User: What is the target, and where does the antibody sit on it?

Advisor: It is the DNA mismatch repair protein MutS from Mycoplasmatota, possibly just one domain. The site runs from a helix, through a loop, to a neighbouring strand.

User: Here is the target sequence: MPSLSKGVLMGFQIDLHGKDSIEATAVVENALFSLESSDLYDYVDIVVGNGQGIIRHVALEIIEEQNFSYDFPNPRQAMIRVYKK

And here is the starting antibody Fv: VH: QVQLVQSGGEVKKPGASVKVSCKASGYGSKDFDISWVRQAPGQGLEWMGWISSSDGKTKYAQKVQGRVSMTIDTHTSTANMELRSLRSDDTAVYYCAKQVKHISGGEVYRIIHVWGQGTTVTVSS VL: DVVMTQSPLSLPVTLGQPASISCRSSQSVEHSNGNSFVSWFQQRPGQSPRRLIYKVDLRSSGVPDRFSGSGSGTDFTLKISRVEAEDVGVYYCMQAFQYPYTFGGGTKVEIK

The predicted pose of the binder on its target:
């Protein structure tokens, strides 16, 4: 039976600190695949290091090219929340 | 990024229809959402509507509602916009543009990003 | 419909000098949570538009950091800190908060 707890979104997190563009691409693509194949998670949070503007753009490009919905759950936009389709 | 390549320019008479194609290629070409925007000669940009590939949902600008149809064929990765009952003031460059989906307050907001090269449609009597 | 009013319509600028383009909406384009859905596009002569800025102040990938956006509510600004020759073109703001989506009338940037 549905309950109020069914409105609680479940997520997991990946961290792109210290990764170059090739590594970040692989990690993001694997995370999006895992998100879409999961019965458990509604979103993935992608943590991007401060001063990692290039890596943030790499992640956003992949998210957008695969047509995922996303937001920025904090004001500094160091984290990208990507929602399951 | 996905690339958007549009069909060639067309010359039409008033009352005819035109169909402009927009083919997505590259990474992400299997699932994409498209806005259509036109630009009359020497004028600014006018949004016409969007279509979502996942469910075929559309939203049309009221000015063209009833005259426009938008589709996406996911097998060919091609978006199409058909404009019927053409008038001389439909003369414009027609652009397709990929939009991205941003969530705010639980709602989806659609933000235009990558544009096709444009298709010139000339309507002359 | 939300009217987006740009100023100036024409902006001649000396190379290396700053440029500032204003866009004002006829009503708020700001979500109650503070997010505004205003984008800026550059259109070079004979080319399709290119997105520079989205959500007021977020730069697209590959856009130089001399481009910046700011604003809230109904008043939005695009700044070019040091104009280069490649910046010639027409700049458009756009709101994507409510239907129909609407563009500003454009600002033509020229090197004098």

Advisor: I number each chain sequentially, without an antibody scheme, and mark binder residues VH or VL. All structures and changes in binding here are predicted, not measured. Each round builds on the best design so far, and only improvements carry forward.

User: Would VH p.Lys98Asn be preferred over the starting design?

Advisor: No, the starting design is predicted to bind far better. VH Lys98, in CDR-H3, hydrogen-bonds to the backbone of target Glu64, and with asparagine no reliable complex emerges. The shorter, neutral side chain probably cannot reach this acidic helix end.

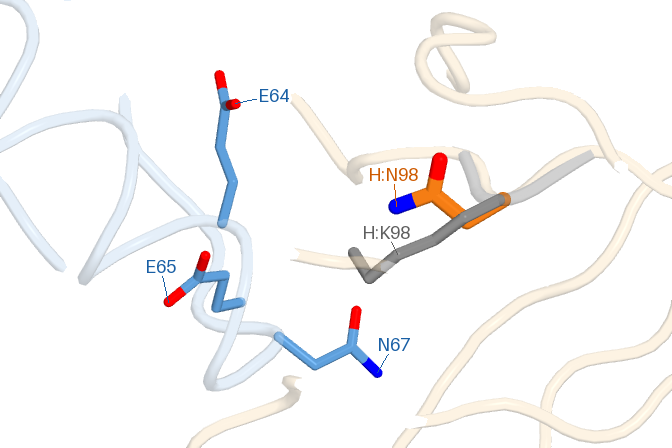
VH p.Lys98Asn overlaid on the earlier pose, with the old side chain gray, the new one orange, and target Glu64, Glu65 and Asn67 blue. Only one of the repeated predictions is pictured each time, with dashes for its possible hydrogen bonds; the description keeps to bonds found in a majority of the models.

User: How would you tag VH p.Gly28Tyr with p.Phe32Thr: better, worse or tie?

Advisor: Worse, by prediction. In CDR-H1, VH Tyr28 hydrogen-bonds to target Glu29 and Gln66 and rests against Glu65, but VH Tyr27 loses its hold on Glu65 and Gln66. VH Thr32 also gives up phenylalanine's faint touch on target Asn67. The new tyrosine seems mostly to displace its neighbour, though neither swap is isolated.

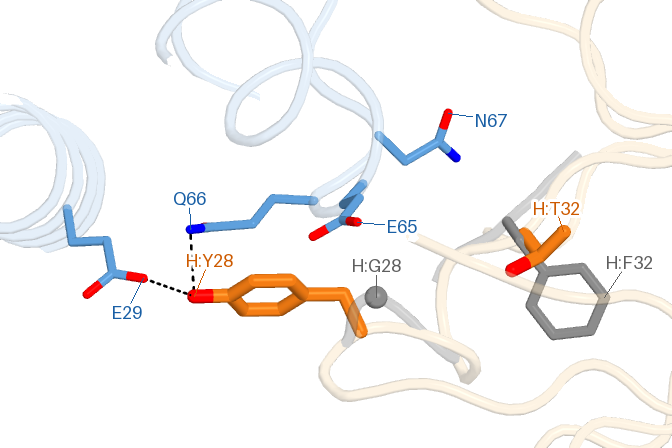
VH p.Gly28Tyr and p.Phe32Thr with target Glu29, Glu65, Gln66 and Asn67.

User: Which way does affinity move with VL p.Arg59Ser?

Advisor: It is predicted to stay about where it is. Either residue at this CDR-L2 position only grazes target His57, so arginine's charge and length apparently add little.

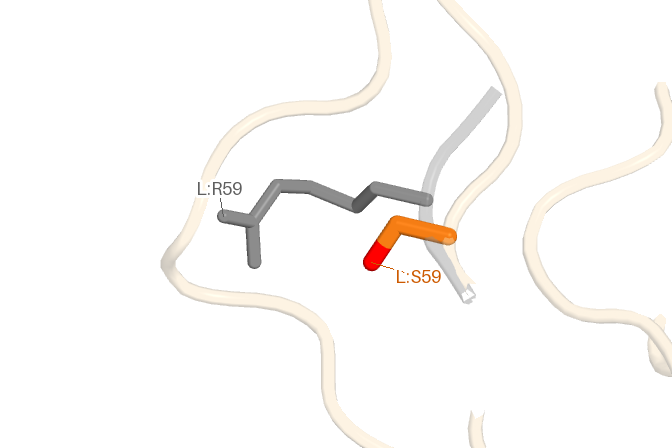
VL p.Arg59Ser, with no target residue close enough to draw.

User: What does VH p.Lys101Ser do to complex formation?

Advisor: It is predicted to be strongly disfavoured. VH Lys101, in CDR-H3, hydrogen-bonds to the backbone of target Asn67, lies along Asn67 and Ser69, and pairs backbone to backbone with Tyr70. Serine yields no dependable placement, suggesting that backbone pairing needs the side chain's support.

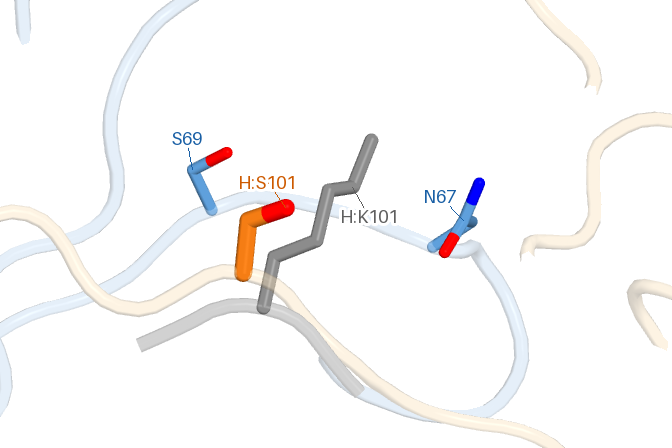
VH p.Lys101Ser with target Asn67 and Ser69.

User: Is VH p.Asp33Leu with p.Ile103Thr an improvement?

Advisor: No, it is a large predicted step backward. VH Asp33 hydrogen-bonds to target Asn67, while VH Ile103 covers target Ser69 and Tyr83 and pairs with the Tyr70 backbone. The variant has no trustworthy bound structure. Leucine's lack of a polar group or threonine's smaller hydrophobic surface could be responsible.

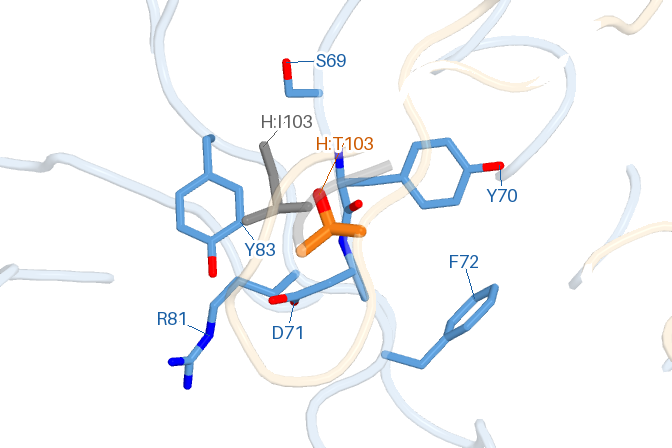
VH p.Ile103Thr overlaid on the earlier pose, near target Ser69, Tyr70 and Tyr83.

User: Would VH p.Ser53Gly with p.Lys101Thr give a stronger or weaker binder?

Advisor: Much weaker, the prediction says, and its docking is uncertain. VH Ser53, in CDR-H2, has no lasting target contact to lose. Threonine, like serine, lacks lysine's reach toward target Asn67, making it the likelier cause, though glycine may also loosen its own loop.

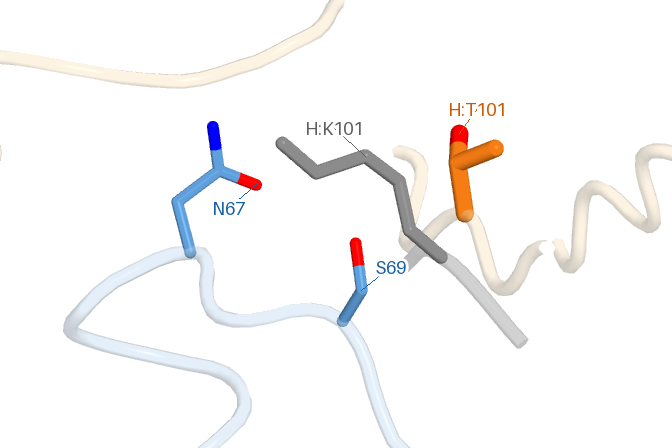
VH p.Lys101Thr overlaid on the earlier pose, near target Asn67 and Ser69.

User: Would VH p.Lys101Arg with p.His102Phe be preferred over the best design so far?

Advisor: Yes, it is predicted to bind far better, and both swaps carry forward. VH Arg101 keeps the backbone bonds to target Asn67 and Tyr70 and the Ser69 contact, though it no longer lies along Asn67. VH Phe102 covers target Tyr70, Asp71 and Phe72, as histidine does. VH Val100 gains target Tyr70, while VL Leu58 loses target Gln77. A more hydrophobic ring plausibly suits this aromatic patch, but the credit cannot be divided.

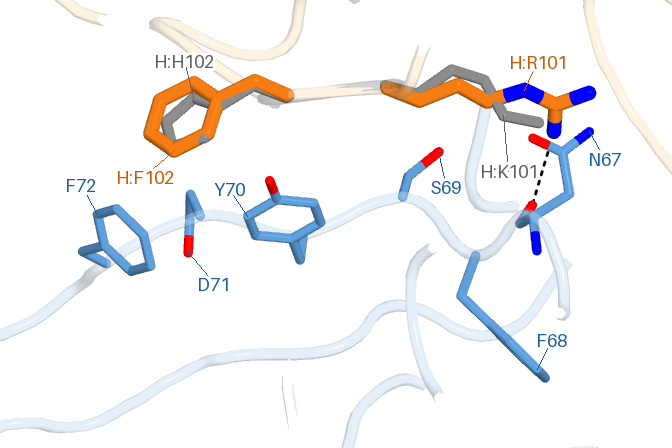
VH p.Lys101Arg and p.His102Phe along target Asn67 to Phe72.

User: Better, worse or tie for VL p.Ser60Arg?

Advisor: The prediction is worse. Serine only brushes target His57, whereas arginine reaches target Leu60 and forms a salt bridge with Glu64. However, VH His113 loses its hydrogen bond to that glutamate, so the two binder residues may be competing for it.

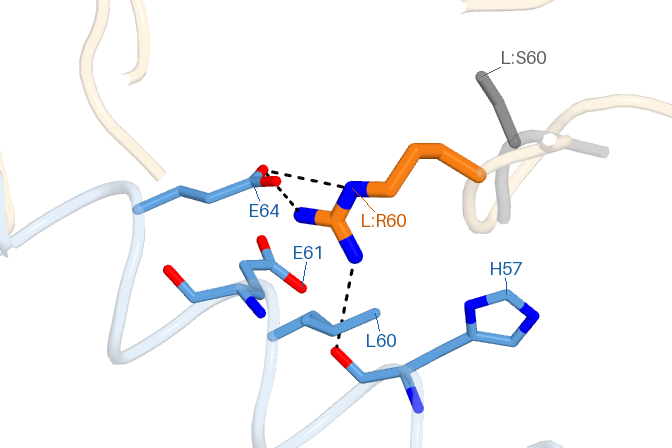
VL p.Ser60Arg with target His57, Leu60, Glu61 and Glu64.

User: Where does VH p.Ile103Glu take the affinity?

Advisor: Downward, as modelled. Isoleucine now nestles against target Ser69, Tyr70, Asp71 and Tyr83. Glutamate keeps the backbone pairing and Tyr83 contact and hydrogen-bonds to Ser69, but loses the remaining packing. VH Arg101 settles back against target Asn67, while VH Val100 leaves target Tyr70. A negative charge probably fits poorly on this partly hydrophobic surface near Asp71.

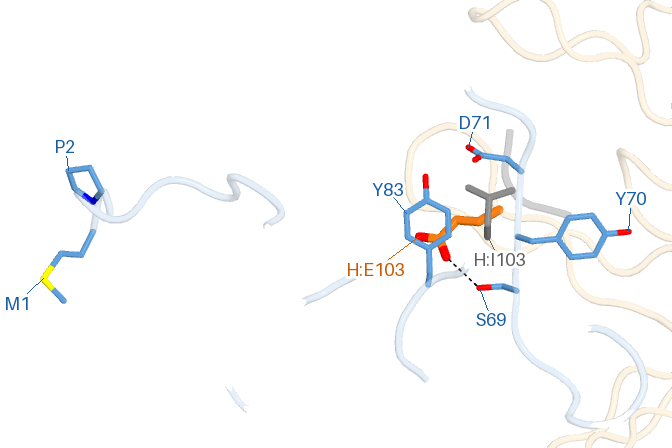
VH p.Ile103Glu with target Ser69, Tyr70, Asp71 and Tyr83.

User: And how does VH p.Ile103Phe affect complex formation?

Advisor: It is predicted to be disfavoured. The ring contacts target Leu4 and Tyr83 and the backbone pairing survives, but packing against Ser69, Tyr70 and Asp71 goes. VL Leu58 regains target Gln77, while VH Val100 again leaves target Tyr70. Isoleucine's branched shape seems to matter beyond its hydrophobicity.

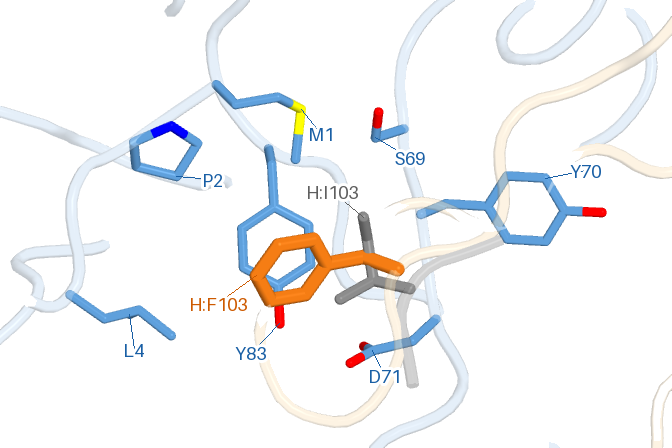
VH p.Ile103Phe with target Leu4, Ser69, Tyr70, Asp71 and Tyr83.

User: Does VH p.Gly28Asn improve on the best design so far?

Advisor: No, it is predicted to be on par, so glycine stays. Both residues merely skim target Glu65. VH Lys98 picks up a hydrogen bond to target Asn67, with no evident benefit.

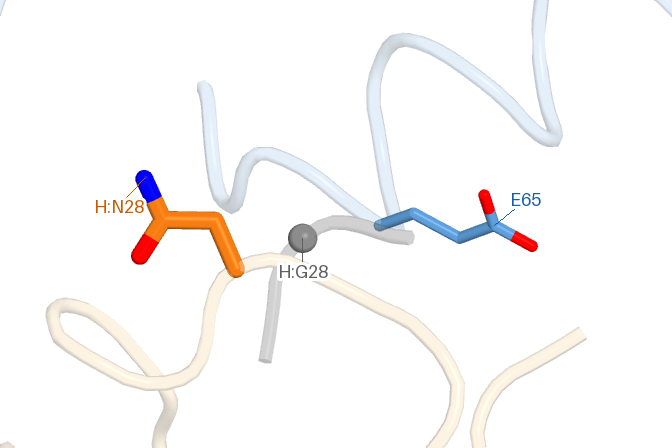
VH p.Gly28Asn with target Glu65.

User: Stronger or weaker with VH p.Asp33Asn?

Advisor: Far weaker, by prediction. Aspartate hydrogen-bonds to target Asn67, and with asparagine no convincing complex forms. The two are nearly the same size, so the charged carboxylate seems to be what counts, which would also fit the leucine round.

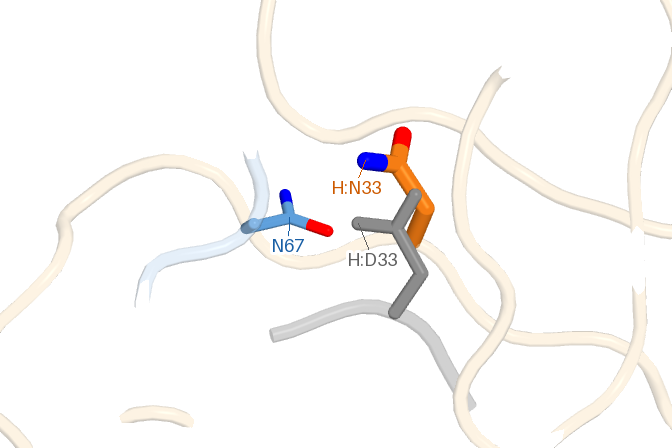
VH p.Asp33Asn with target Asn67.

User: Would VH p.Arg101Trp be the preferred design?

Advisor: No, the best design so far is predicted to bind far better. Arginine bonds to the target Asn67 backbone and lies over Ser69, while the tryptophan variant cannot be placed reliably. Taken with serine and threonine, this suggests the position needs a long, flexible, positive side chain, and bulk is no substitute.

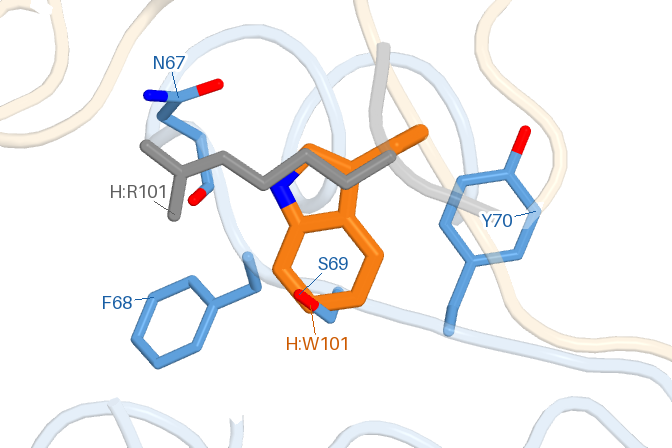
VH p.Arg101Trp overlaid on the earlier pose, near target Asn67, Phe68, Ser69 and Tyr70.

User: Which tag does VH p.Asp31Tyr get?

Advisor: Worse, as computed. VH Asp31, in CDR-H1, sits against target Asn67, hydrogen-bonds to it and forms a salt bridge with target Lys85. Tyrosine hardly reaches either, and losing the charge pairing probably explains much of the drop.

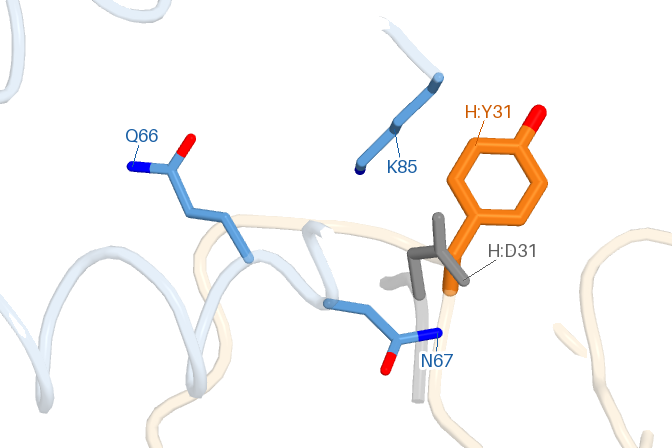
VH p.Asp31Tyr with target Gln66, Asn67 and Lys85.

User: In which direction does VH p.Lys98Arg move affinity?

Advisor: Predicted affinity falls. Arginine keeps lysine's bond to the target Glu64 backbone and adds a backbone bond and packing at Glu65. But VH His113 loses its bond to target Glu64, and VH Val100 loses target Tyr70. The broader tip may crowd its neighbours, although it is less damaging than asparagine.

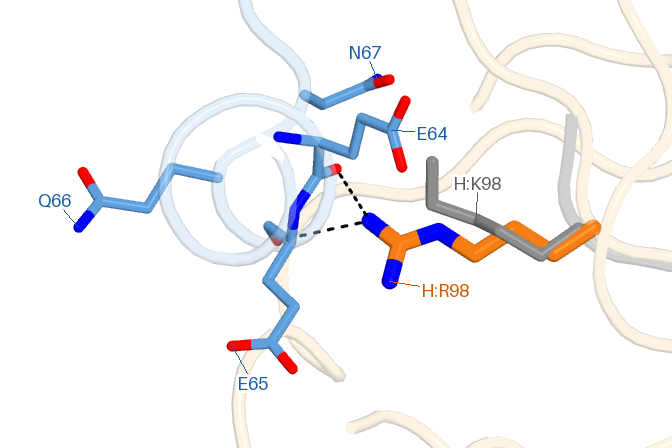
VH p.Lys98Arg with target Glu64 to Asn67.

User: What is the outlook for complex formation with VL p.Leu58Val?

Advisor: It is predicted to be disfavoured. VL Leu58, in CDR-L2, leans on target Phe72, whereas valine makes no consistent contact. One carbon shorter, it probably falls short of the ring.

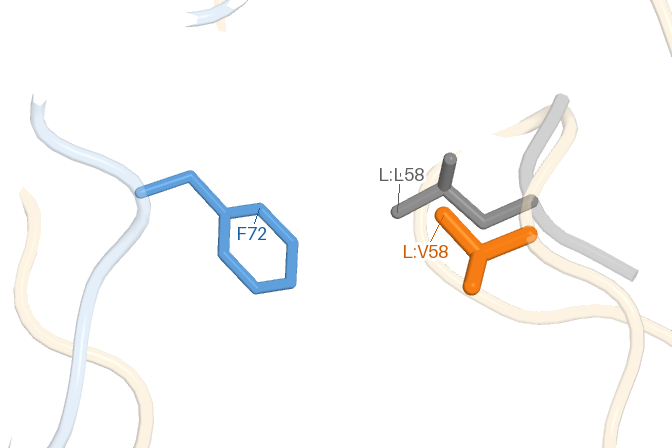
VL p.Leu58Val with target Phe72.

User: Is VH p.Phe102Tyr an improvement?

Advisor: Yes, a predicted improvement, and it is kept. Tyrosine preserves the ring's contacts with target Tyr70, Asp71 and Phe72 and adds a hydrogen bond to the Phe72 backbone. VL Leu58 recovers target Gln77, while VH Ile103 loses target Asp71. The hydroxyl likely supplies a polar anchor without sacrificing aromatic packing.

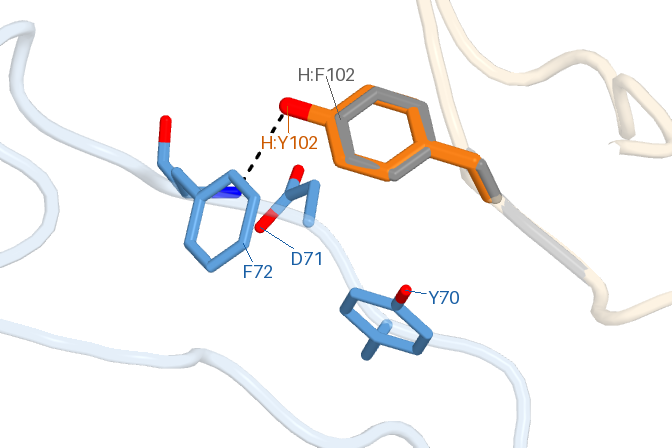
VH p.Phe102Tyr with target Tyr70, Asp71 and Phe72.

User: Which design is best overall?

Advisor: The one carrying VH p.Lys101Arg and p.His102Tyr. It is predicted to bind far better than the start, with a confidently modelled interface.

Its sequence is: VH: QVQLVQSGGEVKKPGASVKVSCKASGYGSKDFDISWVRQAPGQGLEWMGWISSSDGKTKYAQKVQGRVSMTIDTHTSTANMELRSLRSDDTAVYYCAKQVRYISGGEVYRIIHVWGQGTTVTVSS VL: DVVMTQSPLSLPVTLGQPASISCRSSQSVEHSNGNSFVSWFQQRPGQSPRRLIYKVDLRSSGVPDRFSGSGSGTDFTLKISRVEAEDVGVYYCMQAFQYPYTFGGGTKVEIK

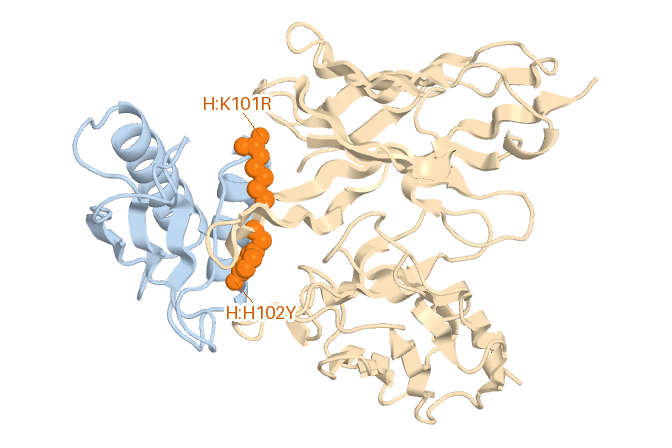
The whole final complex, with the target pale blue, the binder pale orange and side chains that differ from the start as orange spheres.

User: So what does this target want from a binder?

Advisor: The predictions favor a CDR-H3 that pairs with the target Tyr70 backbone through VH positions 101 and 103. VH 101 should be long and positive, arginine or lysine, to reach the target Asn67 backbone. VH 102 does best as tyrosine, covering target Tyr70 to Phe72 and bonding to the backbone there. VH 103 suits isoleucine, against target Ser69, Tyr70 and Tyr83.

Around that core, they favor VH Asp31 and Asp33 at target Asn67, with VH Asp31 also pairing with target Lys85. VH Lys98, Val100 and His113 hold target Glu64, and VL Leu58 reaches target Phe72. VH 28 and VL 59 tolerate asparagine and serine respectively, without gain.

They disfavor neutralising either aspartate, replacing VH Lys98, putting short or bulky neutral residues at VH 101, placing glutamate or phenylalanine at VH 103, and shortening VL Leu58. Be wary, too, of new contacts that cost a neighbour its own, as arginine does at VL 60 and VH 98.